# Fitting a helical minibinder to the tellurite resistance protein TerB

The chemical problem at this site on cyanobacterial TerB was to cover a largely nonpolar helical surface while accommodating the charged and polar groups in and around it. Leucine, valine, alanine and phenylalanine lay alongside a histidine and several carboxylates, whose burial is costly without a partner.

Target sequence: MNLELNSAQAFMALGIAIISADGRCTSEETETLLKLFKTFKLMTCSSEEECEQNWESIFNTTFDKLKKAFPKRQMSFSEAHLDILLPIVERSVPAESHEALFHFAVAIAVSDGLDAREKVILDRLQKDFKIQLTDDYQVLLETANVAVGRVC

Starting binder, 63 residues: MSKLERFLKWAVRFLRVLLRINPSEEAFEFGIDFFVNLMKRSGFSDKEIAETVKRIKKEVKSQ

Modelled complex:
Amino acid sequence: MNLELNSAQAFMALGIAIISADGRCTSEETETLLKLFKTFKLMTCSSEEECEQNWESIFNTTFDKLKKAFPKRQMSFSEAHLDILLPIVERSVPAESHEALFHFAVAIAVSDGLDAREKVILDRLQKDFKIQLTDDYQVLLETANVAVGRVC
Amino acid sequence: MSKLERFLKWAVRFLRVLLRINPSEEAFEFGIDFFVNLMKRSGFSDKEIAETVKRIKKEVKSQ
């Protein structure tokens, strides 16, 4: 397998993995991902048209790369998929940006509700990238679970 | 430390990391709105949210 990502595509790949973790992708999750891309300055947004074009380009290119790299992937990324994806993301994002990547990932995961599969991705990211937990991110995840709770 | 204090600590860290990347008022407002909405969905009272936001703003801007 040959999956090559630039830094923006690495953020996008992780974002796609998180929003698709529960087997669906809502317009709210996609809108949150776009806002985070703009806010984290992951793409150029000199105009509304440029912003939309760059967003679509990064999203579609990254999505197609993931589809080619994981052709039998159903909806979510398995642990085996993450074993391949996460090292690629790690080397594609500068080390000094790994904490920002983690915060980006947490923001996506809790924005619409945190499920068990999203938590697995966050825990793997924290462990594999050796993100220093100087703050109580586990409390944030517990709070998000209560907030969006699985009604069942 | 209480859950609210731990949540506050995380929120301050998130905003400091974000503002290092993007020091605009728009990014700051995005971060505040994000945590307000999260607290609303979590069932925090309007008073708790207002007090937490005030503390977040003070901590982030005091550095």

The binder's first helix lay across target H103, V106 and L140, presenting basic side chains to E99 and D136. Its second helix met target L36, T39, V110 and A144. All structures and binding effects here, however plausible, were computed rather than measured. Each variant was built on and compared with the best design so far, called the reference. Mutations always refer to the binder.

## K3R + V17N + F30I

The predicted binding call for K3R + V17N + F30I was a large loss. V17, in helix 1, had rested against target E99, A100 and H103; asparagine hydrogen-bonded to E99 and H103 but left A100. In helix 2, I30 traded target L36 and T39 for K35. R3 moved from target V139 to T143, and the bridge from binder R6 to D136 disappeared. The new hydrogen bonds apparently did not repay these losses.

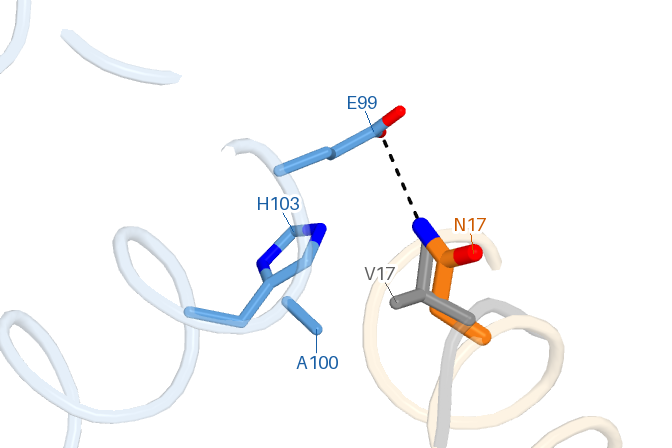
V17N beside target E99, A100 and H103, with the old side chain gray, the new one orange and target residues blue. In every panel, a dashed line is a polar contact in that particular model; only those that persist from model to model count as bonds in the text.

## F7D + R13K + F14H

The sequence containing F7D + R13K + F14H was predicted to bind much more loosely. It could not be placed reliably, leaving only the old helix 1 contacts to interpret. F7 had covered target L140, F14 had met H103 and A107, and R13 had paired with E99. A carboxylate facing leucine was a plausible liability, although the mutations could not be separated.

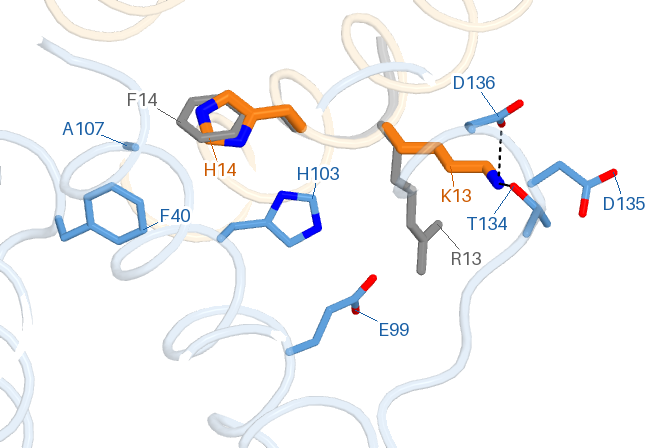
R13K and F14H with target F40, E99, H103, A107 and T134 to D136.

## K9R + E29Q

The computed verdict on K9R + E29Q was improved binding, and this variant became the reference. K9 in helix 1 had leaned on target D135, whereas arginine lay against D136 and formed a salt bridge with it. Binder R13 also gained target L133. Position 29, in helix 2, had no persistent contact before or after. The longer reach of arginine offered the simplest explanation, but removing the glutamate's charge may also have helped near this acidic target.

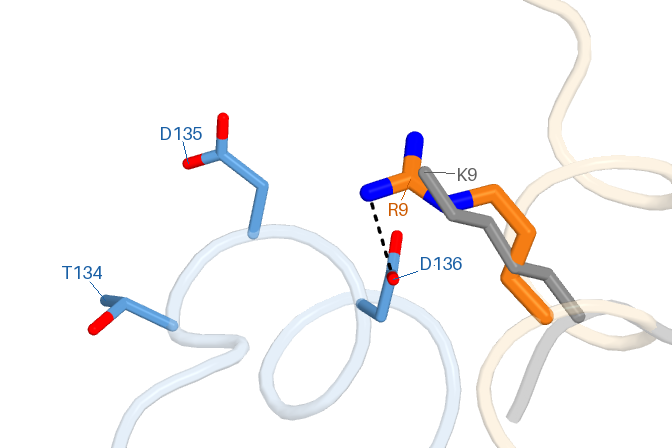
K9R beside target T134, D135 and D136.

## L18Q + R41K

In the binder, L18Q + R41K was predicted to weaken binding greatly. L18 in helix 1 had nestled against target T39 and F40; glutamine kept F40 and hydrogen-bonded to T39. R41 in helix 2 had hydrogen-bonded to the backbone of target V110 and S111; lysine kept only S111, while bridging to target E28. The new polar contacts may have been poor compensation for leucine's nonpolar surface and arginine's broad hydrogen-bonding head.

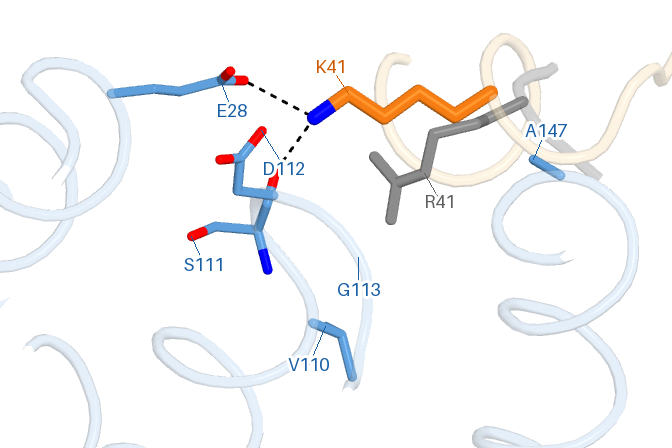
R41K with target E28, V110 to G113 and A147.

## F14L + V17Y + S42Q

For F14L + V17Y + S42Q, the modelled call was a heavy loss, with no dependable binding geometry. F14 and V17 had shared target H103, and S42 in helix 2 had hydrogen-bonded to the backbone of target T143. Removing one ring while adding another a turn away may have spoiled the fit around H103, and glutamine may have been too long to replace serine.

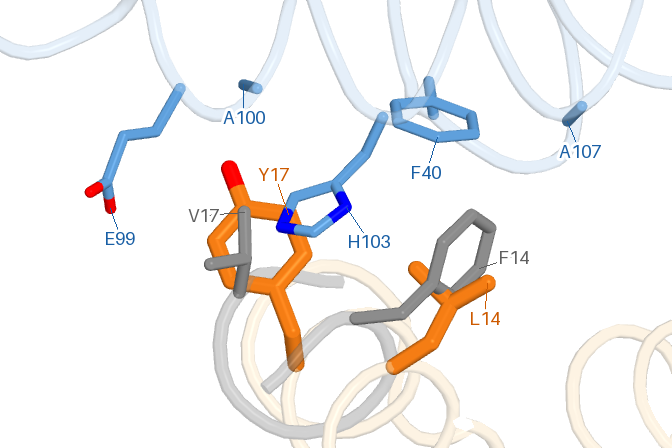
V17Y and F14L with target F40, E99, A100, H103 and A107.

## N22T + F35Y

The binder carrying N22T + F35Y was expected to hold the target far more loosely. In the loop, threonine preserved asparagine's hydrogen bond to the target T39 backbone and its contact with target K41. In helix 2, Y35 only grazed target L140, as phenylalanine had. Farther away, binder R13 exchanged its E99 salt bridge for contact with H103. The local contacts did not explain so large a drop.

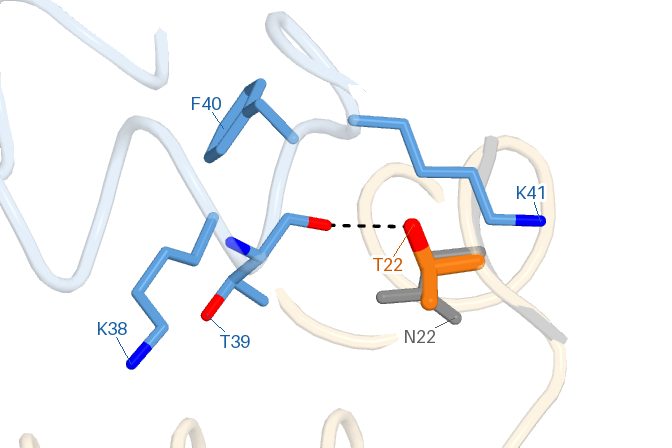
N22T beside target K38, T39, F40 and K41.

## R9Y + F34W + R41S

The verdict on R9Y + F34W + R41S was sharply reduced predicted binding. Y9 touched target D135 in place of the D136 salt bridge, and S41 lost arginine's backbone hydrogen bonds. W34 in helix 2 kept target A107 but lost V110. The binder shifted, with its F7 leaving L140 and its W10 leaving F102 and H103. Removing two polar anchors while enlarging a ring could have unseated it.

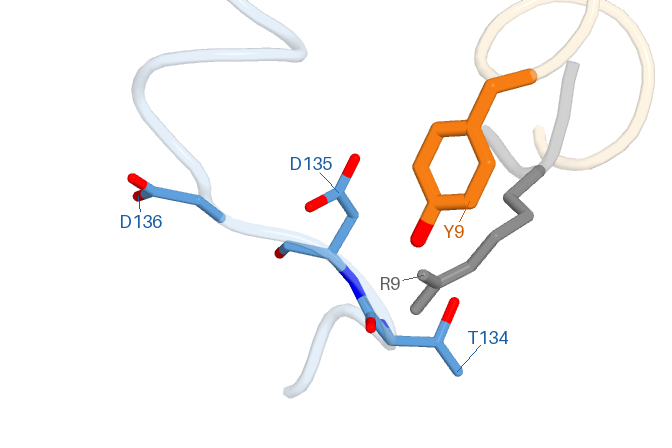
R9Y beside target T134, D135 and D136.

## R6I + L38A

Introducing R6I + L38A weakened modelled binding substantially. Isoleucine in helix 1 actually touched more of the target, adding D136 and L140 to V139. A38 in helix 2, however, no longer reached target A144, and binder W10 lost F102 and H103. Truncating the leucine probably left a gap, while isoleucine offered no countercharge to the nearby aspartates.

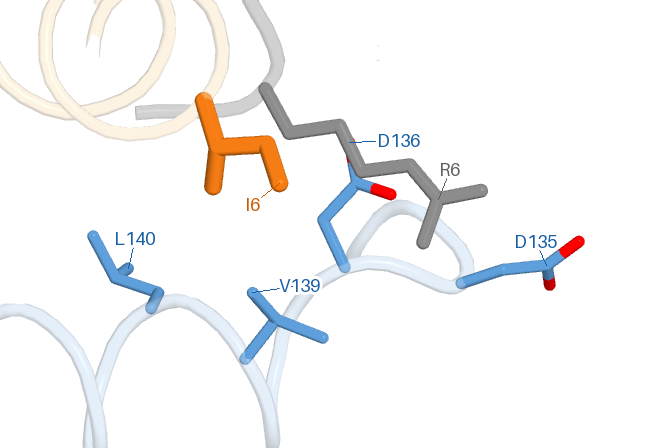
R6I with target D135, D136, V139 and L140.

## L18N + I21V

The computed call on L18N + I21V was a large loss. Both helix 1 side chains had covered target F40. N18 retained that contact but lost T39, and V21 merely brushed F40 and A100. The binder moved, separating its F7 from target L140 and its W10 from F102. This end of the helix seemed to need nonpolar bulk to keep the rest seated.

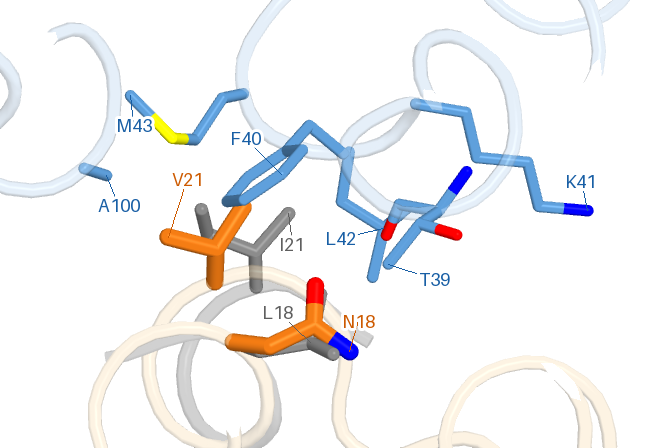
I21V and L18N with target T39 to M43 and A100.

## F14M + F30I

The sequence with F14M + F30I was predicted to bind more loosely, though the drop was less severe than the earlier ones. Methionine preserved the contacts of F14 with target H103 and A107. F30 had spanned target K35, L36 and T39 in the reference, but isoleucine reached only K35. The visible deficit was thus at position 30, although flexible methionine may also have been a poorer filler than a ring.

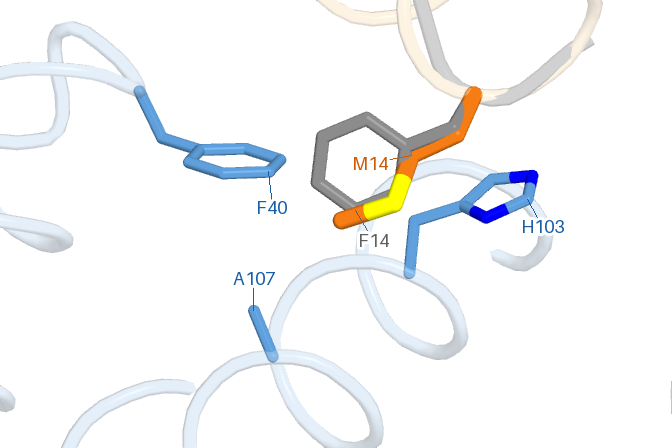
F14M with target F40, H103 and A107.

## F30I + F34Y

Reduced binding was the modelled verdict on F30I + F34Y. Y34 kept phenylalanine's contacts with target A107 and V110, while I30 again lost L36 and T39, and binder R13 left L133. The recurring pattern suggested that a short, branched side chain could not cover the patch at position 30, though F30I was never tested alone.

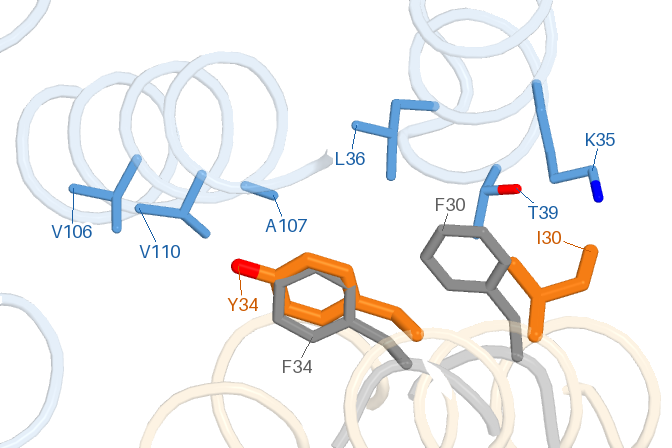
F34Y and F30I with target K35, L36, T39, V106, A107 and V110.

## R6N + R13E + V17A

Together, R6N + R13E + V17A weakened predicted binding markedly. E13 gave up the salt bridge to target E99 and hydrogen-bonded to T134 instead. A17 barely reached A100 and H103, and N6 touched D136 and V139 without supplying a charge. Binder W10 also lost target F102, L133 and D136. Removing two positive charges and adding a negative one probably suited this acidic rim poorly.

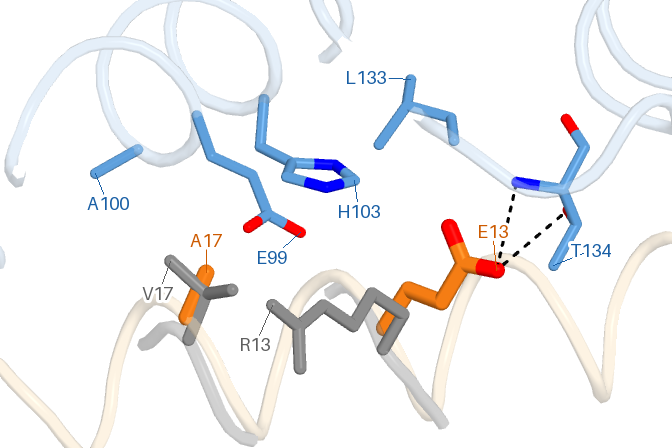
R13E and V17A with target E99, A100, H103, L133 and T134.

## R13E + I21T

The predicted call for R13E + I21T was a steep loss, and the binder's placement was uncertain. R13 had engaged target E99 and L133, and I21 had covered F40. Repulsion from E99 and a smaller, more polar neighbor for F40 were both reasonable explanations, but no reliable structure supported either.

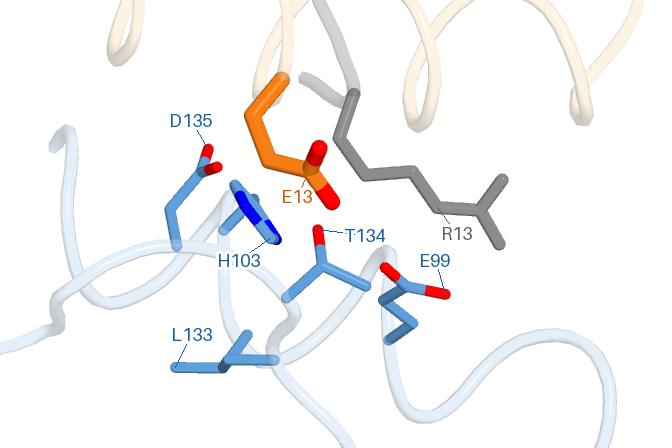
R13E with target E99, H103 and L133 to D135.

## F30L + R41Y

With F30L + R41Y, the binder was computed to bind much less tightly. Leucine kept target K35 and T39 but missed L36. Tyrosine rested on target A147, abandoning the backbone hydrogen bonds to V110 and S111. As with lysine and serine at this position, the result suggested that arginine's hold on that backbone was hard to replace.

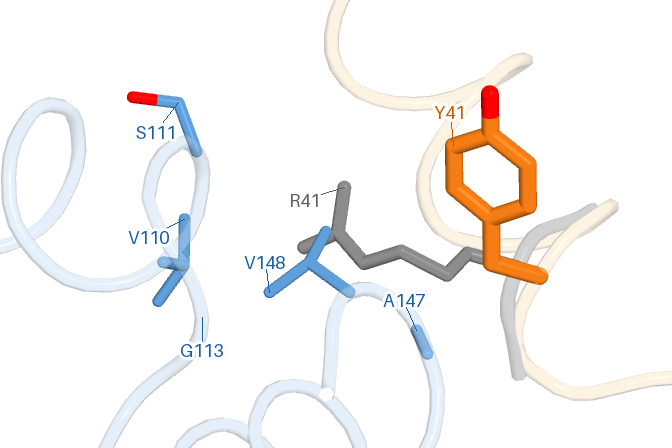
R41Y with target V110, S111, G113, A147 and V148.

## W10F + F34H + V36A

The verdict on W10F + F34H + V36A was improved predicted binding, so all three joined K9R + E29Q in the reference. F10 in helix 1 lost tryptophan's contact with target F102 but kept H103, V106, L133, D136, Y137 and L140. H34 kept A107 and released V110, and binder position 36 stayed clear of the target. Binder F35 gained firmer contact with L140, while R13 left L133. Smaller rings may have let the helices settle better, but the contacts did not clearly explain the gain or single out a mutation.

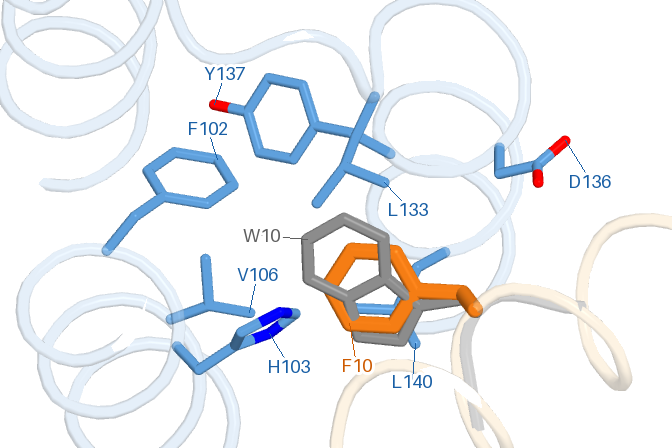
W10F with target F102, H103, V106, L133, D136, Y137 and L140.

## F10Y + F14I + F44M

Adding F10Y + F14I + F44M was predicted to weaken binding severely, and no trustworthy arrangement emerged. F10 had occupied the mostly nonpolar center, F14 had met target F40, H103 and A107, and F44, in a loop, had only skimmed T143. A buried hydroxyl at position 10 or loss of the flat ring at 14 could have been responsible.

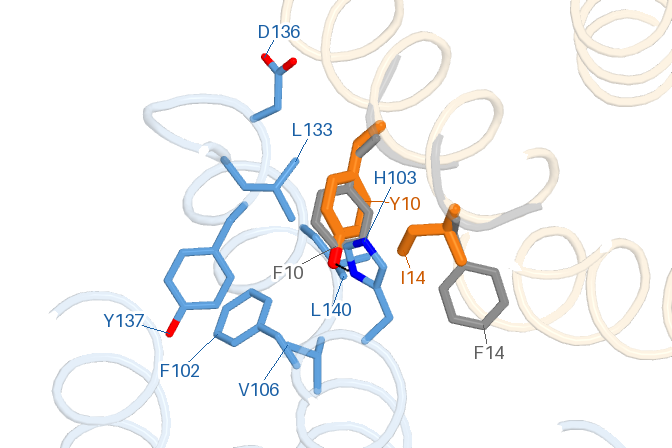
F10Y and F14I with target F102, H103, V106, L133, D136, Y137 and L140.

## K3R + F7A + L38V

The modelled call on K3R + F7A + L38V was a large loss. R3 replaced lysine's V139 contact and E142 salt bridge with a hydrogen bond to target T143. A7 vacated target L140 and T143, scarcely touching V139. V38 kept L140 but traded A144 for V110. Binder F14 also lost target F40 and A107, and binder R41 its bond to V110, suggesting that shrinking the two hydrophobic residues disturbed their neighbors.

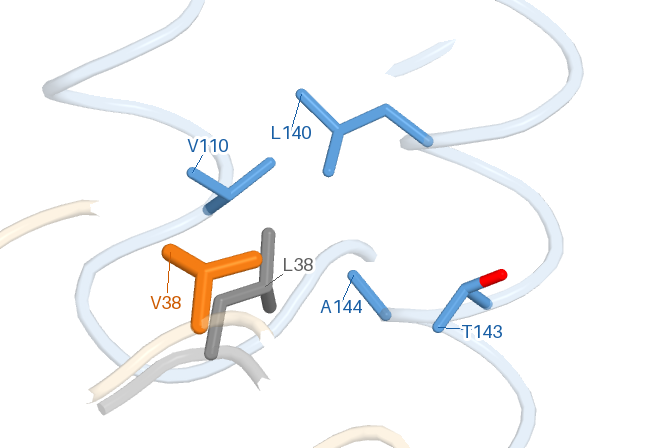
L38V with target V110, L140, T143 and A144.

## What the target wants from a binder

The best design carried K9R + W10F + E29Q + F34H + V36A. It was predicted to bind far better than the start, with a confidently modelled interface.

Best binder sequence: MSKLERFLRFAVRFLRVLLRINPSEEAFQFGIDHFANLMKRSGFSDKEIAETVKRIKKEVKSQ

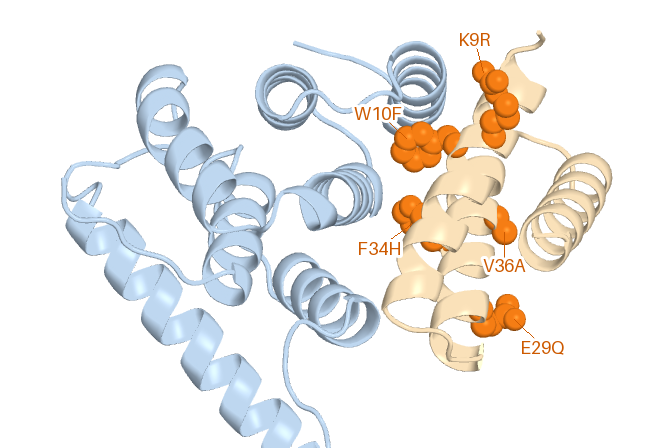
The whole complex, with the target pale blue, the binder pale orange and side chains that differ from the start as orange spheres.

The predictions favored a well-filled hydrophobic center. Binder F7, F10, F35 and L38 surrounded target L140, F14 met H103 and A107, and compact V17 fitted beside A100. Binder L18 and I21 covered target F40, while the ring of F30 spanned K35, L36 and T39. Larger was not always better, since the best design had phenylalanine at 10 and histidine at 34.

Around that center, they favored positive charge: binder K3 for target E142, R6 and R9 for the D135 and D136 patch, and R13 for E99. Binder N22, R41 and S42 supplied hydrogen bonds to the target backbone at T39, V110 and S111, and T143, respectively.

The predictions disfavored variants that put acids at binder positions 7 or 13, shrank or added polarity to the hydrophobic residues at 7, 17, 18, 21 or 38, removed phenylalanine from 14 or 30, or replaced R41. Because every variant combined mutations, these preferences remained inferences from recurring patterns.